User: A tryptophan sits in one of the helices at this site on the Xre/MbcA/ParS-like toxin-binding domain-containing antitoxin from Roseivivax marinus. What surrounds it, and how does the starting nanobody meet it?

Target: MTDHDDRASRLSPIQQRLLAAGRDSVRDLQAAYDALADLARTEPTLWSSVVGMLGDEHDARTWMLTPQMALDYRRPYDMLDDPKDRRELIDHITRISFGTYT

Starting nanobody: QVQLVESGGGSAQPGGSLRLSCAVSGSLFSNFSVGWFRQAPGKQRELVARIFSFINFINYADSVKGRFTISRDNGWNTVYLQSNSLKPEDSAVYYCNVRPINVQDFRRTEYWGQGTQVTVSS

Predicted structure:
């Protein structure tokens, strides 16, 4: 998103506090924020599905970035680049959301 | 209709442990999550941990990761919060919460218990 030197001046107040806590954590968190902001904008149907599945955006954000046992310990976020992985993720979300798939 | 009763609160020394219980009655038919929240005097209520009935996923607050464990019995009659390595900053009223998921009628209402006090000596 931004160059490293520009990053602190463009960061939100909470992101700036995380920068003070540790560089690697801030870089990872900034990448996650950028990716999820893009997802809500570029994939609004997918994002809406994850939020609906979990009940709020905070849980949805954490879930997308957490390795899932049911997905062979992949982060759902990492499944978006490959078309087969993306289809698998969408099918997974659909099965969970309706709760009656057998 | 869901009713929640928390128990297991009390006083602890720093480094001690407490096990909180949330008794859940009046089961929901839909998917749901159960959360533990806490509120210290003068602070906003914050999520501590949330567990979901329909996926193997637990969301922990950063401040409790590695110290607290949320779990439940097989029937979802009781949800637990095992609170280890307690710190004075963990002192708060702890609330149990049930959130129904994917409900189309007016079941967006979250359910809350009355809370149980946890006090960790400084």
């Amino acid at each position: 998103m931004t160059d490293h030197d520009d990053r602190a001046s463009r960061l939100s107040p909470i992101q700036q506090r995380l920068l003070a806590a540790g560089r690697d954590s801030v870089r990872d968190l900034q990448a996650a924020y950028d990716a999820l902001a893009d997802l809500a904008r570029t994939e609004p149907t997918l994002w809406s599905s994850v939020v609906g599945m979990l009940g709020d955006e905070h849980d949805a954000r954490t879930w997308m970035l957490t390795p899932q046992m049911a997905l062979d310990y992949r982060r759902p976020y990492d499944m978006l680049d490959d078309p087969k992985d993306r289809r698998e993720l969408i099918d997974h979300i659909t099965r969970i959301s309706f709760g009656t798939y057998t | 209709q869901v009713q929640l009763v928390e128990s297991g609160g009390g006083s602890a020394q720093p480094g001690g442990s407490l096990r909180l219980s949330c008794a859940v009655s009046g089961s929901l038919f839909s998917n749901f999550s159960v959360g533990w929240f806490r509120q210290a005097p003068g602070k906003q209520r914050e999520l501590v941990a949330r567990i979901f009935s329909f996926i193997n996923f637990i969301n922990y607050a950063d401040s409790v990761k590695g110290r607290f464990t949320i779990s439940r019995d097989n029937g979802w009659n009781t949800v637990y919060l095992q609170s280890n390595s307690l710190k004075p900053e963990d002192s708060a009223v702890y609330y149990c919460n049930v959130r129904p998921i994917n409900v189309q009628d007016f079941r967006r209402t979250e359910y809350w218990g009355q809370g149980t006090q946890v006090t960790v000596s400084s």

Model: That is Trp63, with the target's hydrophobic Met53, Leu54 and Ile96 on the same surface as the acidic Asp56 and Asp59. In the nanobody's CDR2, Phe52, Phe54, Ile55 and Phe57 make nonpolar contacts, while Arg50 and Asn59 engage target Asp59. In CDR3, Arg99 forms salt bridges with both aspartates. Numbering runs sequentially along each chain, without an antibody scheme. Every structure and outcome here is a computer prediction, not a measurement.

User: With that nanobody as the reference, what does Ile55Glu/Asn102Phe do?

Model: It brings a large predicted loss. Ile55 lies against target Ile96, while Asn102 in CDR3 has no consistent partner. The candidate cannot be placed reliably. A charge on a hydrophobic patch is a plausible cause, though the changes are not separated.

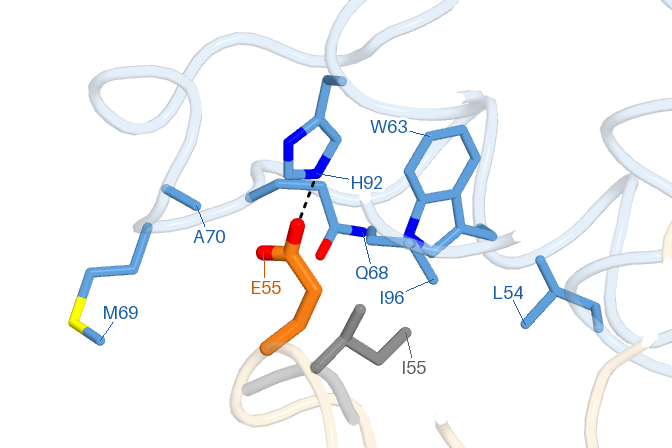
Ile55Glu near target Leu54, Trp63 and Ile96, with the old side chain gray, the new one orange and target residues blue. The close-ups each come from a single predicted structure, whose polar contacts are dashed; the discussion ignores those that don't recur across predictions.

User: What about Asn31Lys in CDR1?

Model: This change is predicted to be beneficial, and the candidate becomes the reference. Asn31 only grazes target Ile96 and Gly99, whereas lysine hydrogen-bonds to the backbone of Ile96 and Ser97. Its longer reach probably brings an amine to carbonyls at the helix end. The gain comes even though binder Arg99 loses its salt bridge to target Asp59.

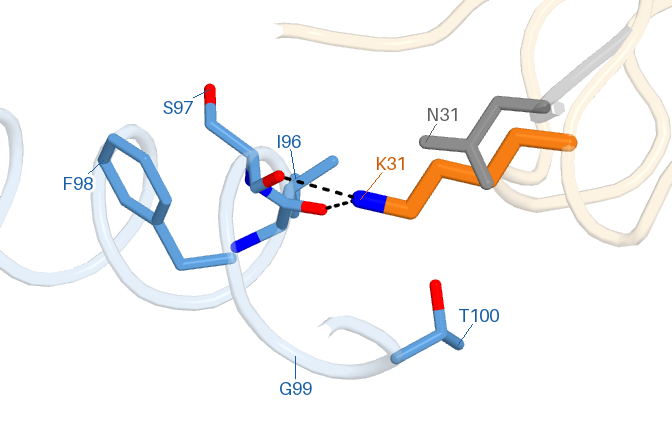
Asn31Lys beside target Ile96, Ser97 and Gly99.

User: And Ser30Pro/Ile55Leu?

Model: The candidate is predicted to bind more weakly. Position 30 in CDR1 has no lasting contact either way. Ile55 touches target Trp63 and Ile96 in the reference, but leucine keeps only Ile96. Either the altered branching or proline's constraint on the loop could be responsible.

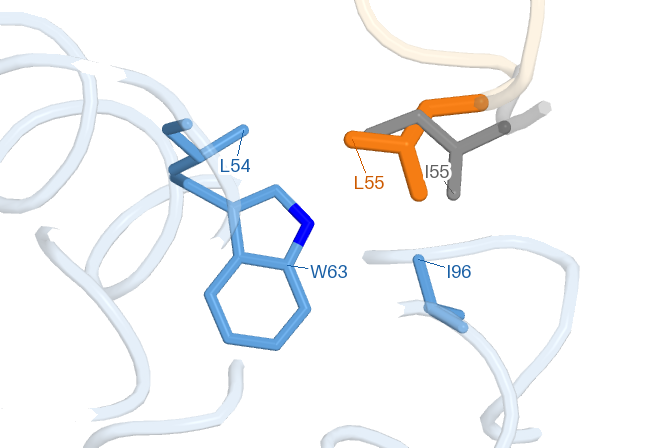
Ile55Leu with target Leu54, Trp63 and Ile96.

User: How does Phe52Trp fare?

Model: It is predicted to be neutral, so the reference stays. Both rings rest against target Leu54 and Asp59, and tryptophan adds a hydrogen bond to the Leu54 backbone. That extra bond yields no evident advantage here.

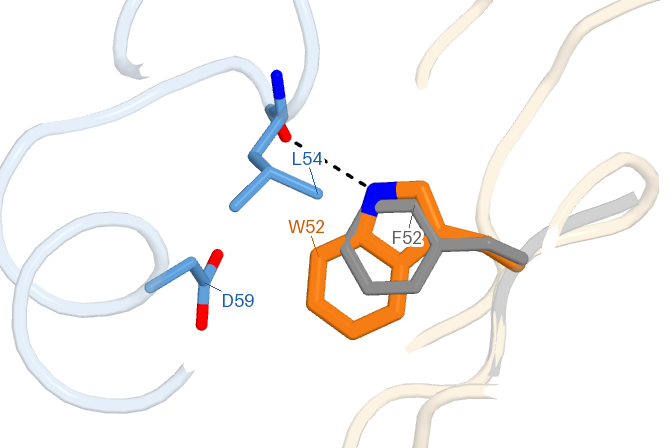
Phe52Trp next to target Leu54 and Asp59.

User: What happens with Lys31Phe/Phe52Leu?

Model: The predicted loss is large, with no dependable bound structure. Phenylalanine's side chain cannot replace lysine's hydrogen bonds to target Ile96 and Ser97, and leucine removes the ring covering target Leu54 and Asp59. Either or both may matter.

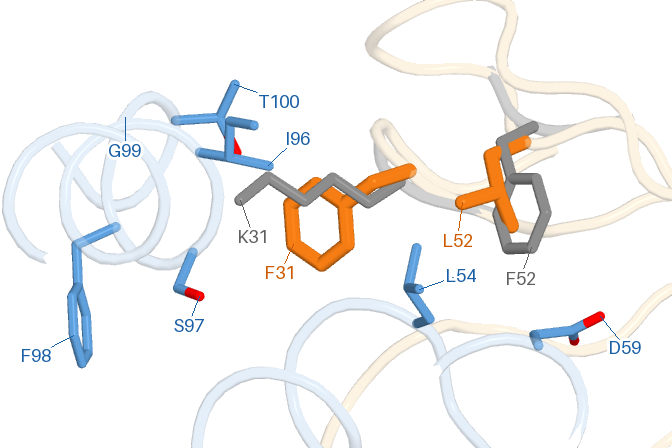
Lys31Phe/Phe52Leu laid onto the earlier design's pose, near target Leu54, Asp59, Ile96 and Ser97.

User: What does Phe57Trp/Glu110Asp give?

Model: A predicted gain, and both changes enter the reference. Phe57 touches target Leu54, Thr62 and Trp63, while the broader tryptophan spans Asp59, Thr62, Trp63 and Gln68. Position 110 in CDR3 has no regular partner before or after, but nearby Arg108 gains a hydrogen bond to the backbone of target Gly55. Wider ring coverage or an adjusted CDR3 could explain the result.

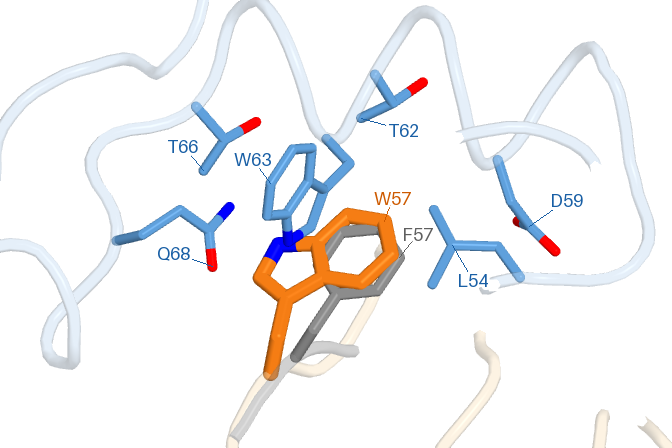
Phe57Trp among target Leu54, Asp59, Thr62, Trp63 and Gln68.

User: Suppose Phe52Trp comes with a CDR3 change, as Phe52Trp/Arg99Lys?

Model: This candidate is predicted to bind more tightly and becomes the reference. Trp52 again adds a hydrogen bond to the backbone of target Leu54. Arg99's salt bridge to target Asp56 and hydrogen bond to Gly55 give way to a simple lysine contact with Gly55.

Elsewhere, binder Ile55 gains target Met53, and binder Val103 gains Ser97 and Phe98, while binder Phe54 loses Met53 and Trp57 loses Asp59. The interface seems to settle differently. Phe52Trp alone was neutral in an earlier background, but Lys99 is not tested alone, so the credit stays with the pair.

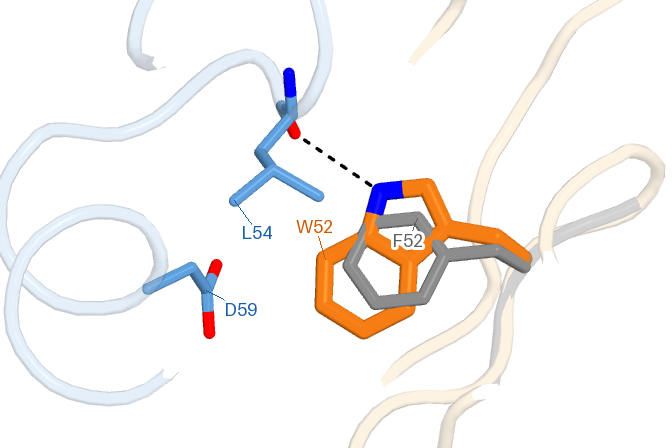
Phe52Trp by target Leu54 and Asp59, with the old binder laid onto the new pose.

User: How about Ile55Arg/Phe106Leu?

Model: It is predicted to be strongly deleterious, and the binding mode becomes uncertain. In the reference, Ile55 nestles against target Met53 and Ile96, and Phe106 in CDR3 touches target Val51. A charge at 55 is again suspect, although the smaller side chain at 106 could contribute.

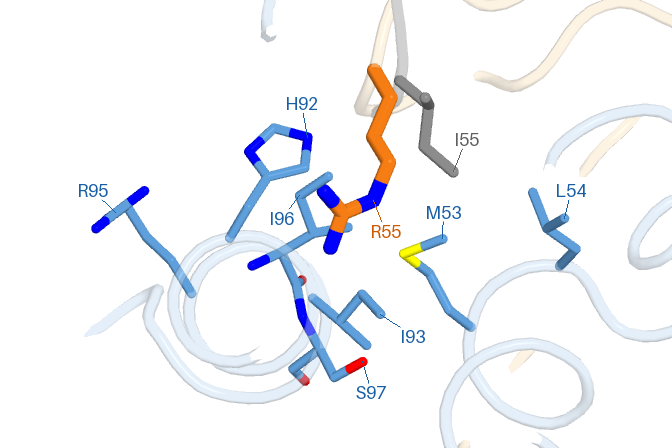
Ile55Arg laid onto the earlier design's pose, near target Met53, Arg95 and Ile96.

User: And Trp57Phe/Ile101Leu?

Model: Predicted binding is essentially unchanged, so neither is kept. Phenylalanine retains target Leu54, Thr62 and Trp63, trading Gln68 for Thr66. In CDR3, Leu101 rests on target Leu54, which Ile101 only brushes. Binder Phe54 regains target Met53, and Val103 loses Ser97. Either ring seems workable at 57, unless Leu101 offsets a cost.

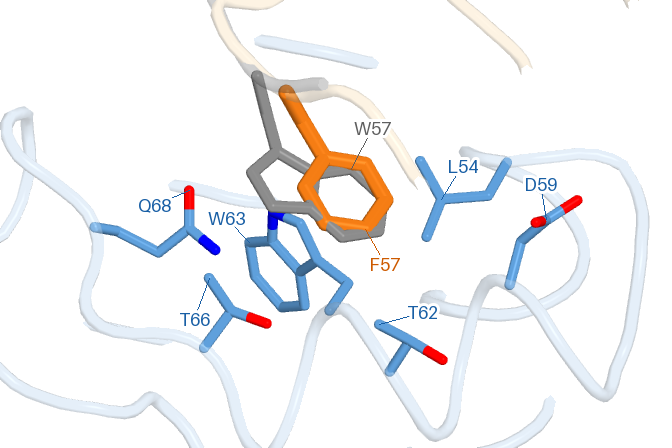
Trp57Phe with target Leu54, Thr62, Trp63, Thr66 and Gln68.

User: What does Val103Glu do?

Model: It is predicted to be neutral. Valine touches target Gly52, Ser97 and Phe98, whereas glutamate keeps no stable contact. Those contacts therefore appear dispensable, and the charge can presumably stay in solvent.

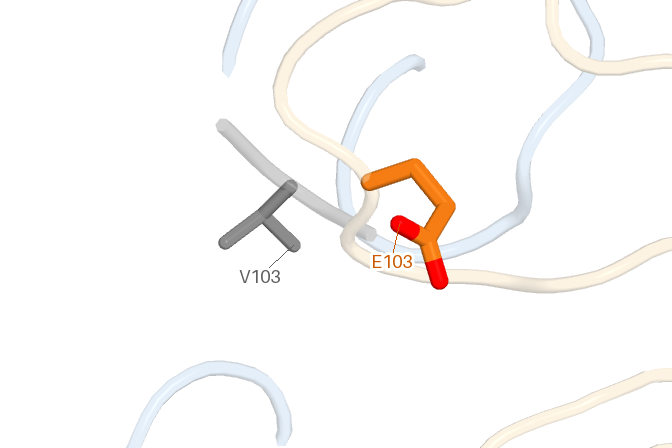
Val103Glu with the old binder laid onto the new pose and no target residue close enough to draw.

User: What is the outcome for Ile55Leu/Asn59Phe?

Model: A large predicted loss. Leu55 keeps target Ile96 but loses Met53. Phe59 still touches target Thr62 but cannot make asparagine's hydrogen bond to target Asp59. Binder Phe54 picks up Met53 and Lys99 forms a salt bridge with Asp56, without making up the difference. A nonpolar ring beside an aspartate may be costly, but Leu55 could share the blame.

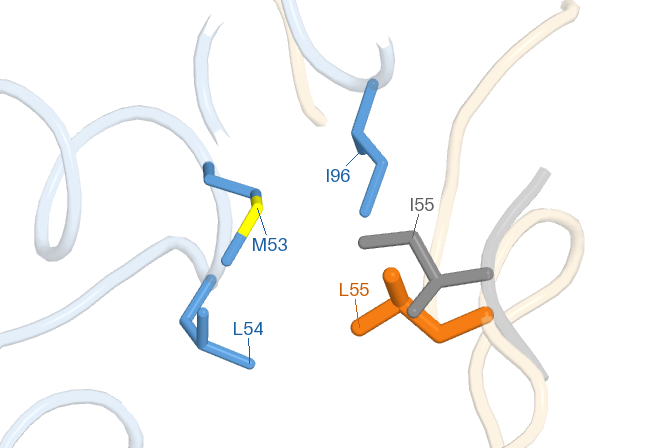
Ile55Leu beside target Met53, Leu54 and Ile96.

User: And Ile55Met/Val103Ile?

Model: There is no clear predicted gain or loss, and the reference stands. Methionine keeps target Ile96 and exchanges Met53 for Leu54, while binder Phe54 takes up Met53. Ile103 retains target Ser97 and Phe98 but not Gly52. A flexible hydrophobic chain seems able to fill the space at 55.

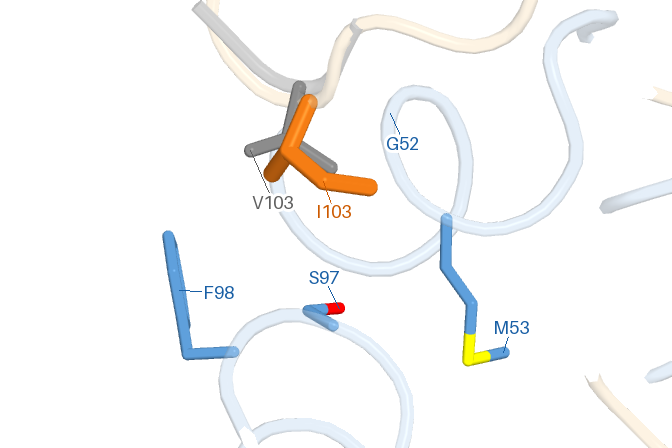
Val103Ile near target Gly52, Ser97 and Phe98, with the old binder laid onto the new pose.

User: What about Trp52Ile/Phe54Leu?

Model: The candidate is predicted to bind far more weakly and has no trustworthy placement. It gives up the Trp52 ring, which covers target Leu54 and Asp59 and donates a hydrogen bond, and the Phe54 ring against target Ile96. Smaller aliphatic side chains may leave these surfaces poorly covered, though neither change is isolated.

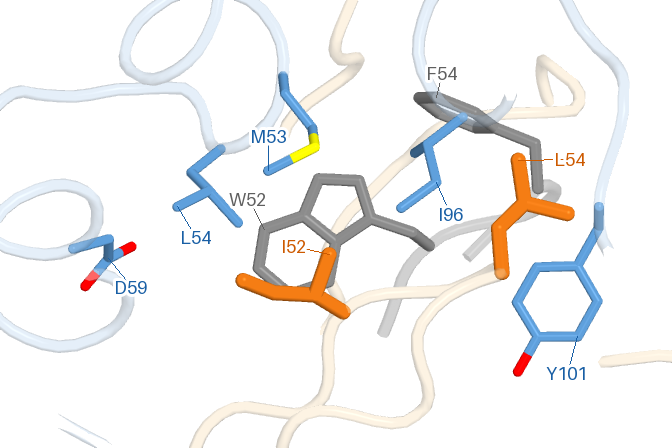
Trp52Ile/Phe54Leu with target Met53, Leu54, Asp59 and Ile96.

User: How does Val103Ile/Phe106Leu compare?

Model: The pair is predicted to be neutral and is not adopted. Ile103 keeps valine's target partners, while Leu106 loses target Val51 and merely skims Gly52. The ring at 106 appears optional, which points toward Arg55 as the cause of the Ile55Arg/Phe106Leu loss.

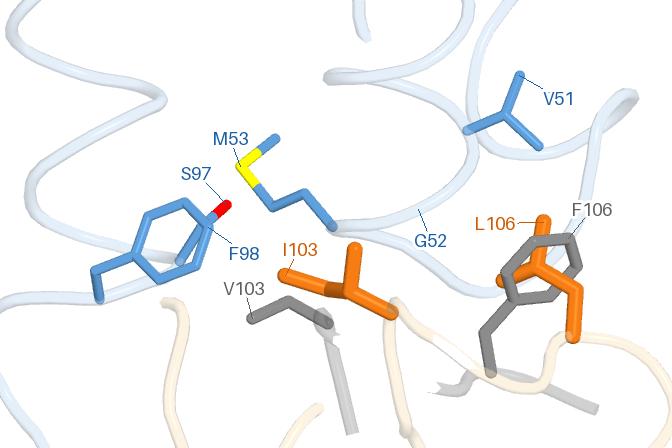
Val103Ile/Phe106Leu by target Val51, Gly52, Ser97 and Phe98.

User: And Trp57Ser/Val103Ser?

Model: This is predicted to be severely deleterious, leaving no reliable complex. Serine is too small to span target Leu54, Thr62, Trp63 and Gln68 as Trp57 does. Since Val103Glu gives up the contacts at 103 with no clear cost, the missing ring at 57 is the likelier cause.

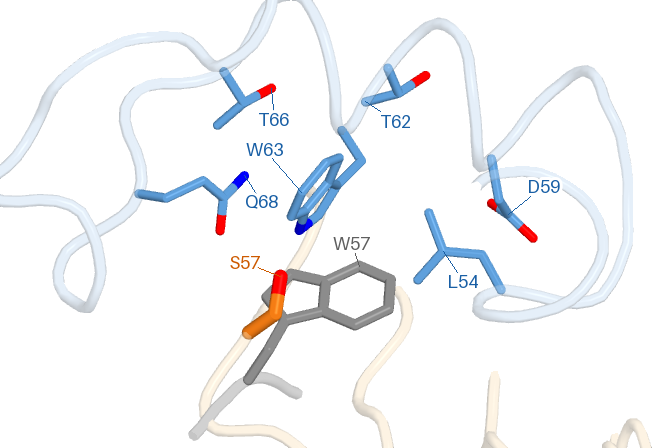
Trp57Ser facing target Leu54, Thr62, Trp63 and Gln68.

User: What does Ile55Thr do?

Model: It gives a predicted loss. Threonine still touches target Ile96 but no longer reaches Met53. It is branched like isoleucine, yet shorter and more polar, so this single change suggests the position needs enough hydrophobic bulk.

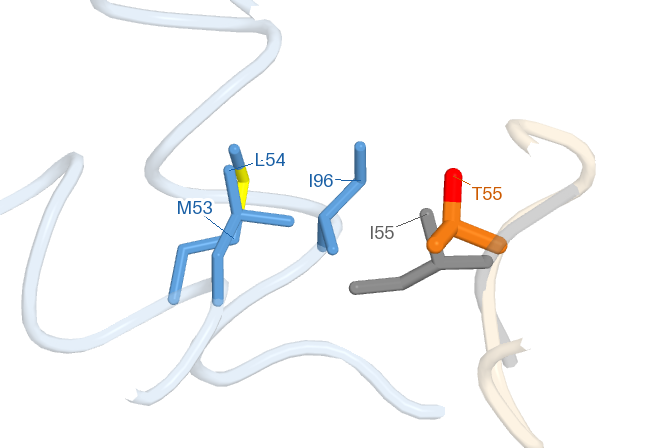
Ile55Thr next to target Met53, Leu54 and Ile96.

User: How about Ile55Met/Asn56Arg?

Model: Predicted binding stays about level, so the reference remains. Met55 again lies against target Leu54 and Ile96. Its CDR2 neighbor at 56 has only a glancing contact with target Met69, as asparagine or arginine, which probably explains why a charge is tolerated there.

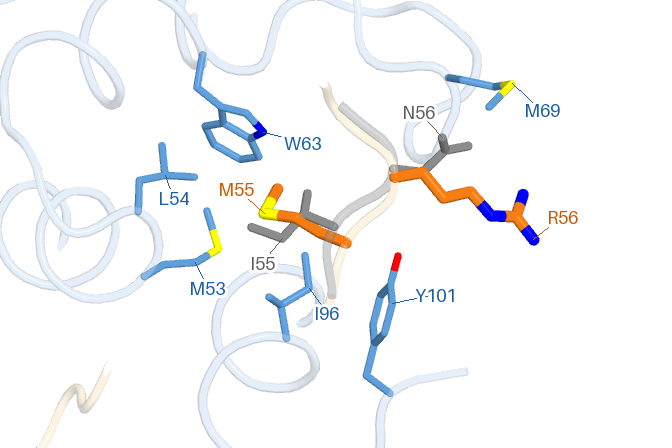
Ile55Met/Asn56Arg near target Leu54, Met69 and Ile96.

User: And Val103Ile by itself?

Model: It is predicted to be neutral and is not kept. Isoleucine touches target Gly52 and Phe98 but drops Ser97, and the extra carbon brings no apparent benefit.

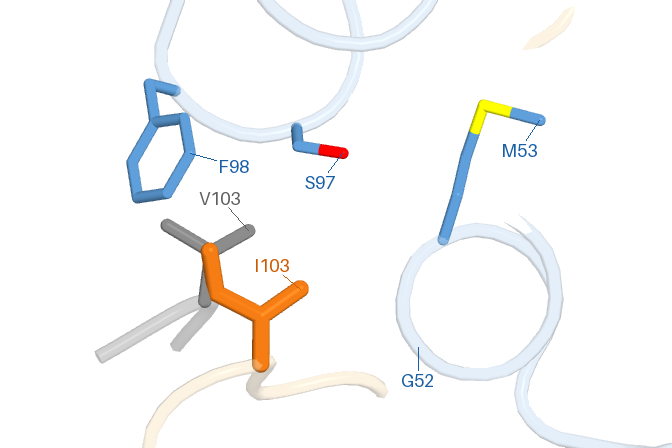
Val103Ile with target Gly52, Ser97 and Phe98.

User: Which design comes out best overall?

Model: The one carrying Asn31Lys/Phe52Trp/Phe57Trp/Arg99Lys/Glu110Asp. It is predicted to bind much more tightly than the start, and its interface is modelled with confidence.

Final nanobody: QVQLVESGGGSAQPGGSLRLSCAVSGSLFSKFSVGWFRQAPGKQRELVARIWSFINWINYADSVKGRFTISRDNGWNTVYLQSNSLKPEDSAVYYCNVKPINVQDFRRTDYWGQGTQVTVSS

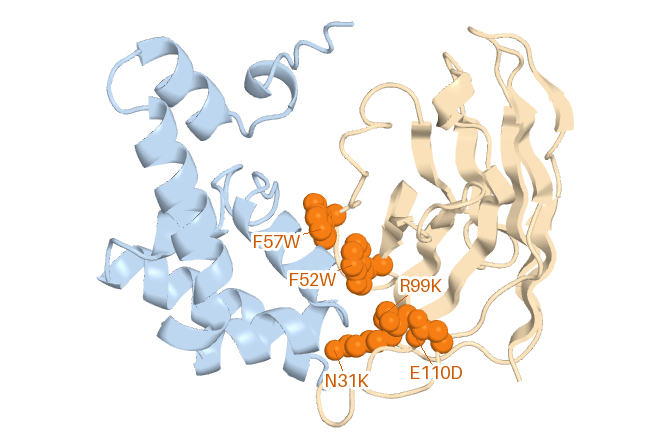
The whole final complex, with the target pale blue, the binder pale orange and side chains that differ from the start as orange spheres.

User: So what does this target want from a binder?

Model: The predictions favor a hydrophobic, aromatic CDR2 bordered by polar contacts. That means rings at binder positions 52, 54 and 57 over target Leu54, Ile96 and Trp63, although the evidence for needing them comes from paired changes. Position 55 suits isoleucine or, apparently, methionine against target Ile96.

Around that core, the predictions favor Lys31 reaching the backbone of target Ile96 and Ser97, the only gain traced to a single change. Binder Arg50, never varied, and Asn59 supply polar partners for target Asp59. Lys99 and Asp110 are supported only alongside their companion changes, while positions 56, 103 and 106 look tolerant.

The predictions disfavor threonine at 55, and every candidate with a charge or leucine there also loses ground, though always with a second change. They likewise argue against replacing the CDR2 rings with smaller non-aromatic side chains, or putting phenylalanine in place of the hydrogen-bonding residues at 31 and 59.